Minibinder design against a histidine kinase-like protein from Murinocardiopsis flavida

The binder covers a face of the target built mostly from β-strands, with aromatic and aliphatic side chains across it and charged residues, loops and a short helix at its edges. The starting minibinder has 86 residues and meets this face mainly through its second and fourth helices. All structures and binding changes described here are computational predictions, not observations.

Target sequence: MSGVGTGRLVAVSEFWRCPGDPTQCPGLRHRTRTALHAFAHVVDDAELVISELFGNACRHTRSGQGGTVAVSISALRTGFVVLTVTDDGPLTDPATGRPRVPRLADPAPLAIGHRGLRLVADVCDLWGCSRTDEGGHAVWAAFESPLYRPFAALSA

Starting binder: MDEEAKKAYEFVQKKKKKVKDPIKDPLLTILLRLIERTAAAGLEKDKEKANEIYKDIVEAAEKIVNDEFEDDDEIFDEIDNIVEKI

Modelled complex:
């Protein structure tokens, strides 16, 4: 009762690959909720973030043009949760053959539209992106451990 | 941040720049965040303990980059142990 936070969590590691088709989203939301059912502090937000990242991959990358989207969930026993959505990469500029996004060092325009970026920033503690060896992009969102109190924590 | 925290942070950040693995990248970013939180705690509590935690974080970052763990559970446990020390 007087101890820190909830009872001991069990680590989760899940990986799924599915077609880059928006009709897959309800299934992904269900699988996310099932995988993170014990992580009550983030499960609702994680489902929302997965839905947004998956939707962006479908709309703005080659994943939505006959490709696939990979989804990874890593949840640690202290309550850290990392969600990663990997797509097949941005559409190419037909004139140059290069990715249409301006720079990979500018994560805002890569896989997330303006509204999607605001959602991720509003609900998760950390996020970023990285390029894969196959030319795809991974966008990830992380939720910090509830054992990890912010500096402006409760006055008690 | 003090000098020890900055050294650890720059080390992990340099390693992170070389990584293109979508699983390793967020884990290294979590380690960077743990350095920041440790530095803040060290200013208020125990600087010597903070320096020990920086060493643990640097070691974890090296293991992640070099694939020096048997499975995901091993590196998750290492990160979790660090979190519990802060």
């Amino acid at each position: 009762m007087s101890g820190v936070g909830t009872g001991r969590l069990v680590a989760v590691s899940e990986f799924w690959r599915c077609p880059g088709d928006p009709t897959q989203c309800p299934g992904l939301r269900h699988r996310t909720r099932t995988a993170l059912h014990a992580f009550a502090h983030v499960v609702d937000d994680a489902e929302l973030v997965i839905s947004e990242l998956f939707g962006n991959a479908c709309r703005h990358t080659r994943s939505g043009q006959g490709g696939t989207v990979a989804v990874s969930i890593s949840a640690l026993r202290t309550g850290f949760v990392v969600l990663t959505v990997t797509d097949d990469g941005p559409l190419t500029d037909p004139a140059t053959g290069r990715p249409r996004v301006p720079r990979l060092a500018d994560p805002a325009p890569l896989a997330i539209g303006h509204r999607g970026l605001r959602l991720v920033a509003d609900v998760c503690d950390l996020w970023g992106c990285s390029r894969t060896d196959e030319g795809g992009h991974a966008v990830w969102a992380a939720f910090e451990s509830p054992l990890y109190r912010p500096f402006a924590a409760l006055s008690a | 941040m003090d000098e020890e925290a900055k050294k650890a942070y720059e080390f992990v950040q340099k390693k992170k720049k070389k990584v293109k693995d979508p699983i390793k990248d967020p884990l290294l970013t979590i380690l960077l965040r743990l350095i920041e939180r440790t530095a803040a705690a060290g200013l208020e509590k125990d600087k010597e303990k903070a320096n020990e935690i920086y060493k643990d974080i640097v070691e974890a970052a090296e293991k992640i980059v070099n694939d020096e763990f048997e499975d995901d559970d091993e590196i998750f446990d290492e990160i979790d142990n660090i979190v519990e020390k802060i």

Each candidate makes replacements in the best design so far and is compared with it. They carry forward only where stated.

1. P26V+A40G. Binder Pro26 rests on target Val82 and Trp140, while Ala40 has no steady contact. The predicted effect is strongly negative, and no reliable pose emerges. Losing proline's fit against the tryptophan could be responsible, as could a glycine loosening helix 2.

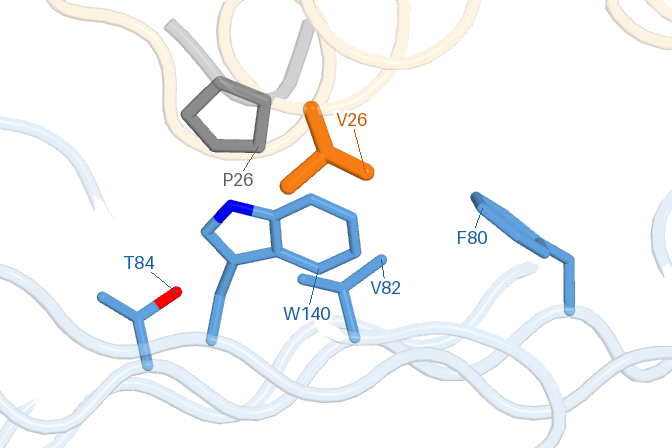
P26V near target Val82 and Trp140, with the old side chain gray, the new one orange and target residues blue. Throughout, dashed lines are the polar contacts of just the one model drawn; the text counts only contacts that most of the models share.

2. I30F. Binder Ile30 lies against target Phe80. The modelled interaction is essentially unchanged. The new ring keeps that contact, but binder Leu34 loses its own with Phe80, so the extra bulk may simply redistribute the packing.

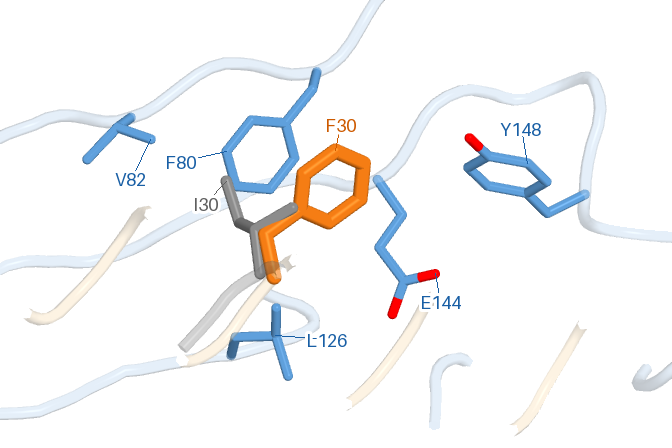
I30F with target Phe80, Val82 and Leu126.

3. D25Q+D72L. Binder Asp25 hydrogen-bonds to target Trp140, and Asp72 grazes target Ser13. This candidate comes out ahead in the prediction, and both replacements are kept. Gln25 packs against Trp140, Leu72 finds no steady partner, and binder Glu84 gains a salt bridge to target Arg8. Shedding negative charge may help, though neither replacement is tested alone.

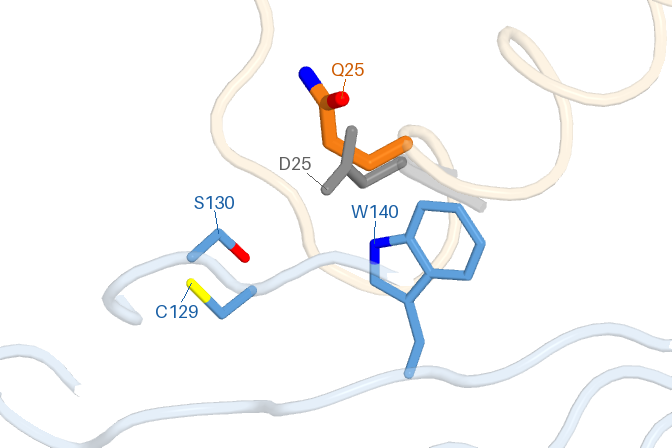
D25Q beside target Ser130 and Trp140.

4. E84L. Binder Glu84 forms salt bridges with target Arg8 and Arg77. The candidate is expected to be a stronger binder, so Leu84 stays. It leans on target Thr78, while binder Asp80 loses its salt bridge and Asn81 its hydrogen bond to Arg77. Nonpolar packing seems worth more here than charge pairs, which must compete with water.

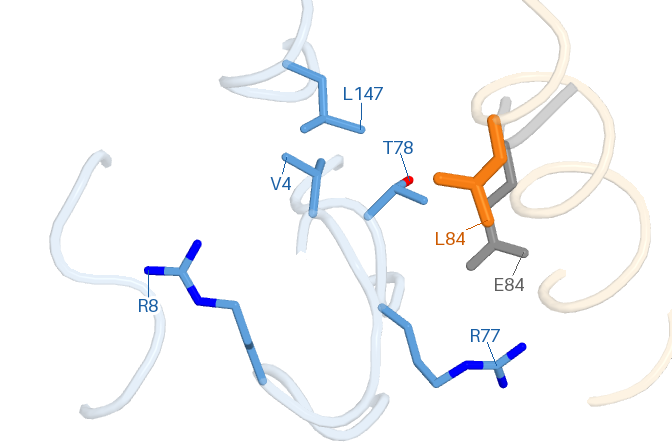
E84L among target Arg8, Arg77 and Thr78.

5. D80L+I86L. Binder Asp80 sits against target Leu76 and hydrogen-bonds to the backbone of Arg77 and Thr78 and to the Thr78 side chain. Binder Ile86 touches target Tyr148. The modelled interaction gets much weaker, with no dependable pose. Leucine's side chain cannot make those hydrogen bonds, which makes D80L the likelier cause.

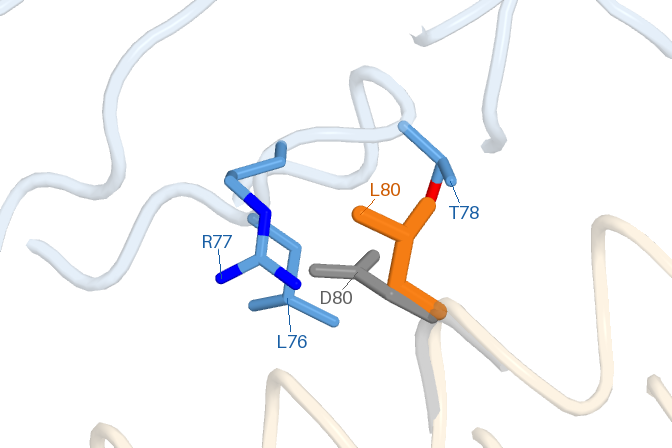
D80L laid onto the earlier pose, beside target Leu76, Arg77 and Thr78.

6. P26E+D77S+V83I. Binder Pro26 contacts target Val82 and Trp140, Asp77 pairs with target Arg77, and Val83 touches target Thr78, Phe80 and Tyr148. The candidate falls far behind in the prediction and has no convincing placement. A charge on the nonpolar patch under position 26 is a plausible culprit, but the other replacements may contribute.

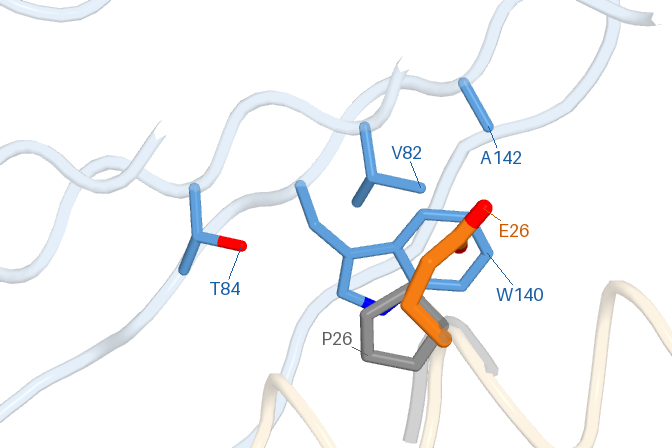
P26E laid onto the earlier pose, near target Val82 and Trp140.

7. I30L. Binder Ile30 contacts target Phe80. The predicted effect is large and negative. Leu30 still reaches Phe80, but binder Leu34 and Val83 no longer do, and Val83 loses a backbone hydrogen bond to target Tyr148. Moving one branch of the side chain apparently unsettles the surrounding cluster.

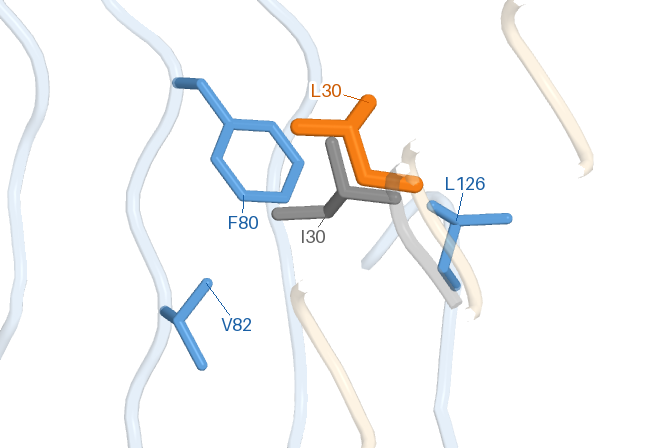
I30L with target Phe80, Val82 and Leu126.

8. F76K+L84E. Binder Phe76 covers target Ser74 and Leu76, and Leu84 meets target Thr78. The candidate is expected to be a far weaker binder, and its pose is uncertain. Earlier designs dock with Glu84, so suspicion falls mainly on putting lysine's charge against the target leucine.

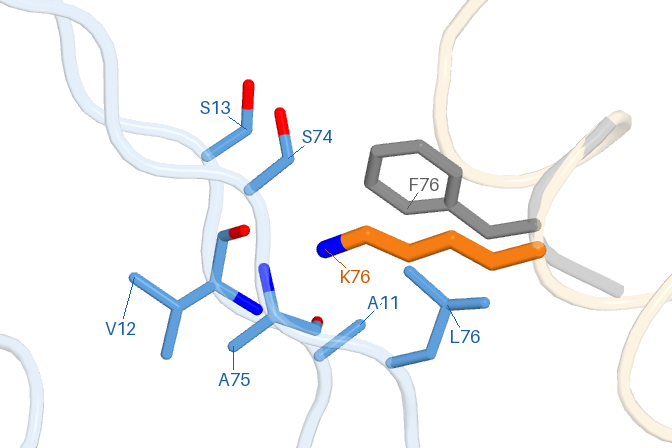
F76K laid onto the earlier pose, near target Ser74 and Leu76.

9. L72A+I86E. Binder Leu72 only brushes target Ser13, while Ile86 lies on target Tyr148. The modelled interaction weakens sharply. Neither new residue holds a contact and the binder shifts, bringing its Ala41 onto target Phe151 and breaking Val83's backbone hydrogen bond to Tyr148. Glutamate may be a poor neighbour for this aromatic edge, although it is not tested alone.

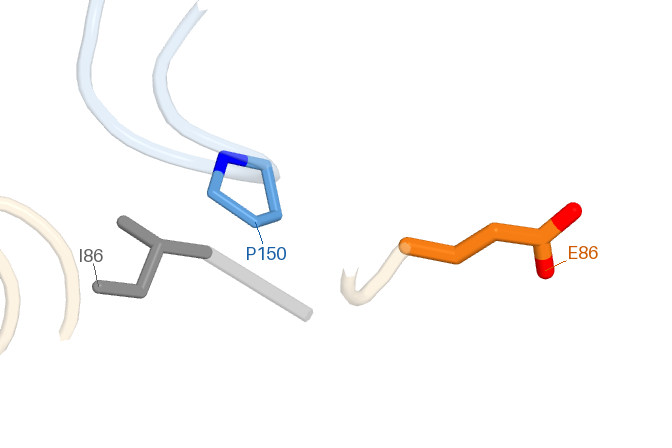
I86E near target Pro150, with the old binder laid onto the new pose.

10. D77F+I79M. Binder Asp77 makes a salt bridge with target Arg77, and Ile79 touches target Leu76. The prediction is about level. Phe77 hardly reaches the arginine, while Met79 preserves the leucine contact. The salt bridge looks dispensable, unless methionine makes up for its loss.

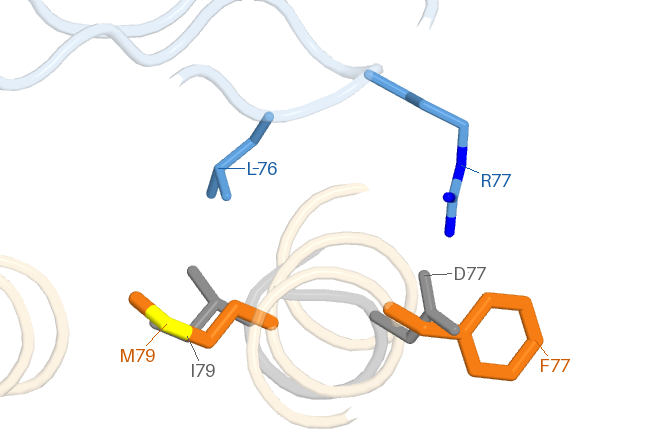
D77F+I79M beside target Leu76 and Arg77.

11. L27Y+F76M. Binder Leu27 has no steady contact, and Phe76 lies over target Ser74 and Leu76. The predicted effect is positive, and both replacements carry forward. Tyr27 hydrogen-bonds to Ser74 and reaches target Val82, Met76 keeps the old contacts, and binder Asp80 regains its salt bridge to target Arg77. Flexible methionine may leave room for the new ring.

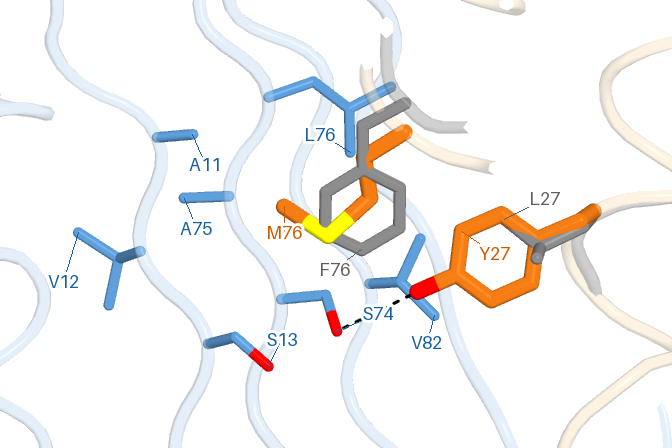
L27Y+F76M with target Ser74, Leu76 and Val82.

12. Y27F. Binder Tyr27 contacts target Ser74 and Val82. Predicted binding hardly moves. Phenylalanine gives up the hydrogen bond and only skims target Ser74, Leu76 and Val82, suggesting that the hydroxyl contributes little.

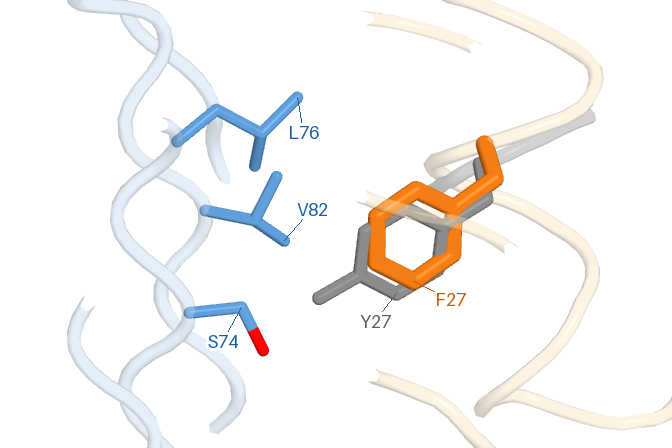
Y27F with target Ser74, Leu76 and Val82.

13. I23L+L34V+I86L. Binder Ile23 has no steady partner, Leu34 touches target Phe80, and Ile86 now just grazes target Tyr148. The modelled interaction gets stronger, and all three are retained. Leu23 reaches target Phe15 and Thr84, Val34 settles on Tyr148, and Leu86 brushes target Phe151. Binder Gln25 gains a hydrogen bond to target Ser130, while Val83 leaves Phe80. Broader nonpolar coverage is a reasonable explanation, but the credit cannot be divided.

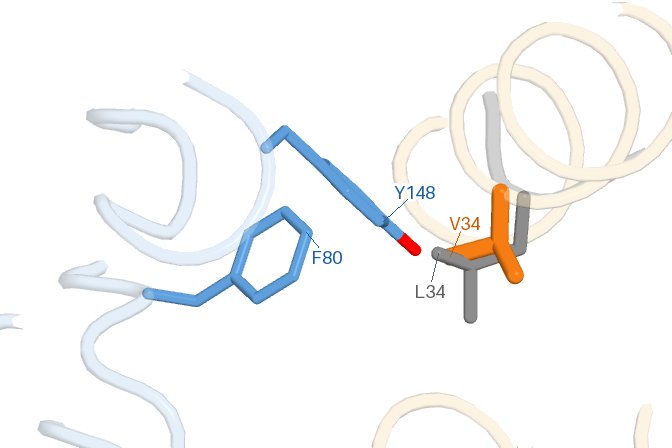
L34V beside target Phe80 and Tyr148.

14. Q25M+P26V+D80E. Binder Gln25 bonds to target Ser130, Pro26 lies on target Val82 and Trp140, and Asp80 grips the target's Arg77–Thr78 loop. The candidate comes out far behind in the prediction, without a trustworthy pose. Glutamate keeps the charge but may be too long for the loop, and P26V again clouds the interpretation.

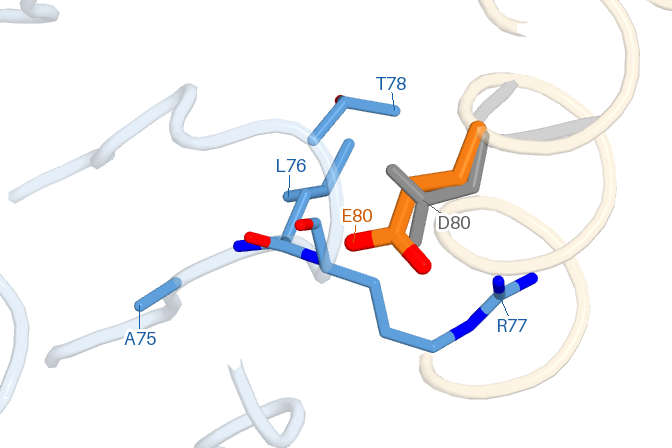
D80E laid onto the earlier pose, beside target Leu76, Arg77 and Thr78.

15. K18E+T29A. Binder Lys18 makes no steady contact, and Thr29 touches target Leu126 and Trp140. The predicted effect is neutral. Glu18 also stays clear of the target, Ala29 keeps only Trp140, and binder Gln25 loses its bond to target Ser130. Neither lost contact appears essential.

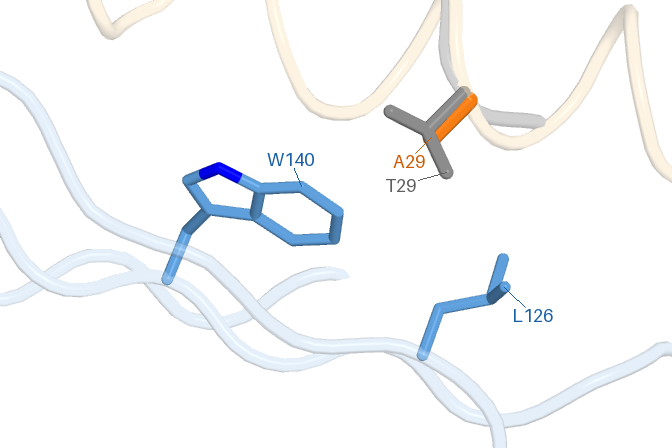
T29A with target Leu126 and Trp140.

16. D2S+I30F. Binder Asp2 has no steady target contact, and Ile30 sits on target Phe80. The candidate is expected to be a much weaker binder. Ser2 touches nothing on the target, while Phe30 contacts Phe80 and Tyr148. Binder Tyr27 also reaches Phe80 and Leu86 gains Tyr148, though Gln25 loses target Ser130. These contacts do not explain so large a drop.

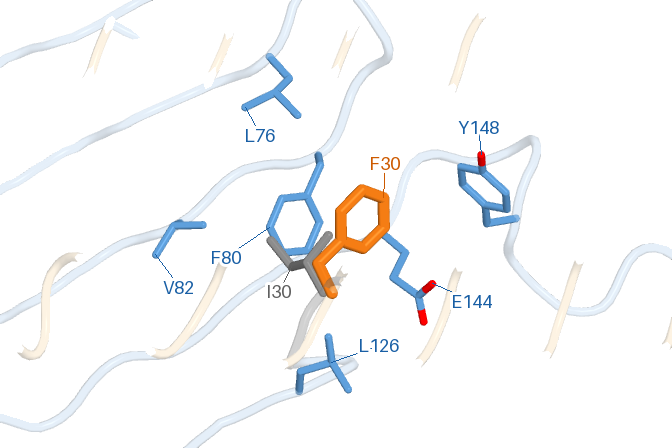
I30F with target Phe80, Val82 and Tyr148.

17. I30F. Binder Ile30, against target Phe80, is now replaced alone. The candidate comes out behind in the prediction, though less severely than with D2S. Phe30 keeps Phe80, binder Tyr27 picks up target Leu76 and Phe80, and Gln25 again loses target Ser130. The same replacement is neutral in candidate 2, so later changes, perhaps Tyr27, may leave less room for another ring.

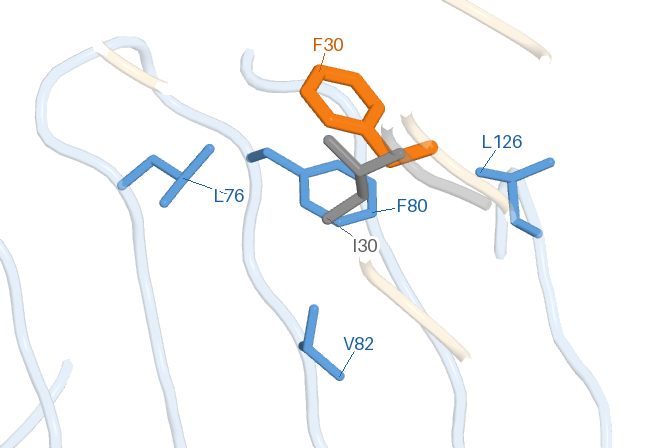
I30F with target Leu76, Phe80 and Val82.

18. I30L+D80T+L86P. Binder Ile30 meets target Phe80, Asp80 holds the target's Arg77–Thr78 loop, and Leu86 lightly touches target Phe151. The modelled interaction becomes far weaker, and no pose is well defined. I30L is already damaging alone in candidate 7, and threonine probably cannot reproduce aspartate's hydrogen bonds. Proline's share is unknown.

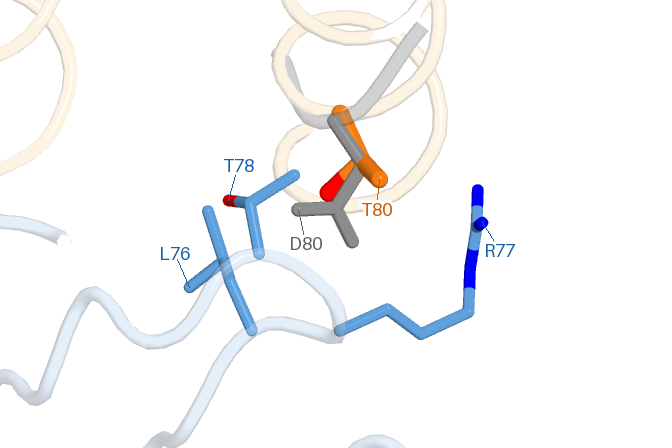
D80T laid onto the earlier pose, beside target Leu76, Arg77 and Thr78.

The best design overall is candidate 13, which carries I23L+D25Q+L27Y+L34V+D72L+F76M+E84L+I86L. It is expected to be a much stronger binder than the start, and its interface is predicted with confidence.

Final binder: MDEEAKKAYEFVQKKKKKVKDPLKQPYLTILLRVIERTAAAGLEKDKEKANEIYKDIVEAAEKIVNDEFEDLDEIMDEIDNIVLKL

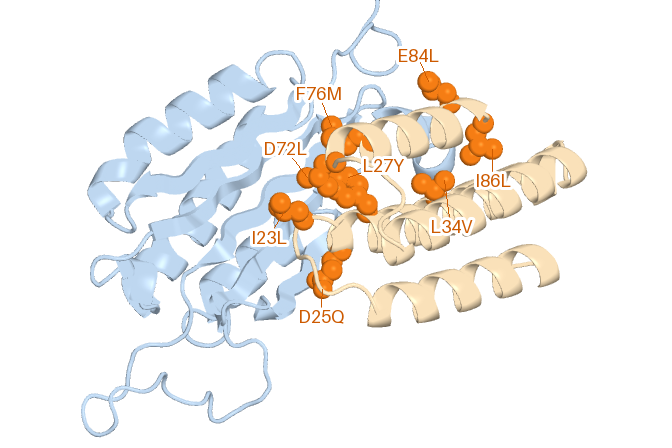
The final complex, with the target pale blue, the binder pale orange and side chains that differ from the start as orange spheres.

For this target, the predictions favor closely fitted nonpolar packing across the strands. That means binder Pro26 on target Val82 and Trp140, Ile30 on Phe80, an aromatic residue at 27, and methionine or phenylalanine at 76 over target Leu76. Binder Leu23, Val34 and Leu84 extend this coverage, with Leu84 the only one whose predicted benefit is shown alone.

The favored polar anchor is binder Asp80 on the target's Arg77–Thr78 loop. Every candidate that replaces Asp80 or Pro26 loses its pose, although each also carries other replacements. Binder Arg33 and Arg37 pair with target Glu144 in the final model but remain untested, whereas positions 29, 77 and 79 appear tolerant.

The predictions argue against leucine or added bulk at position 30 and, less directly, against charges at 26, 76 and 86. They also discourage counting on salt bridges at the rim, or assuming that more contacts make a better design.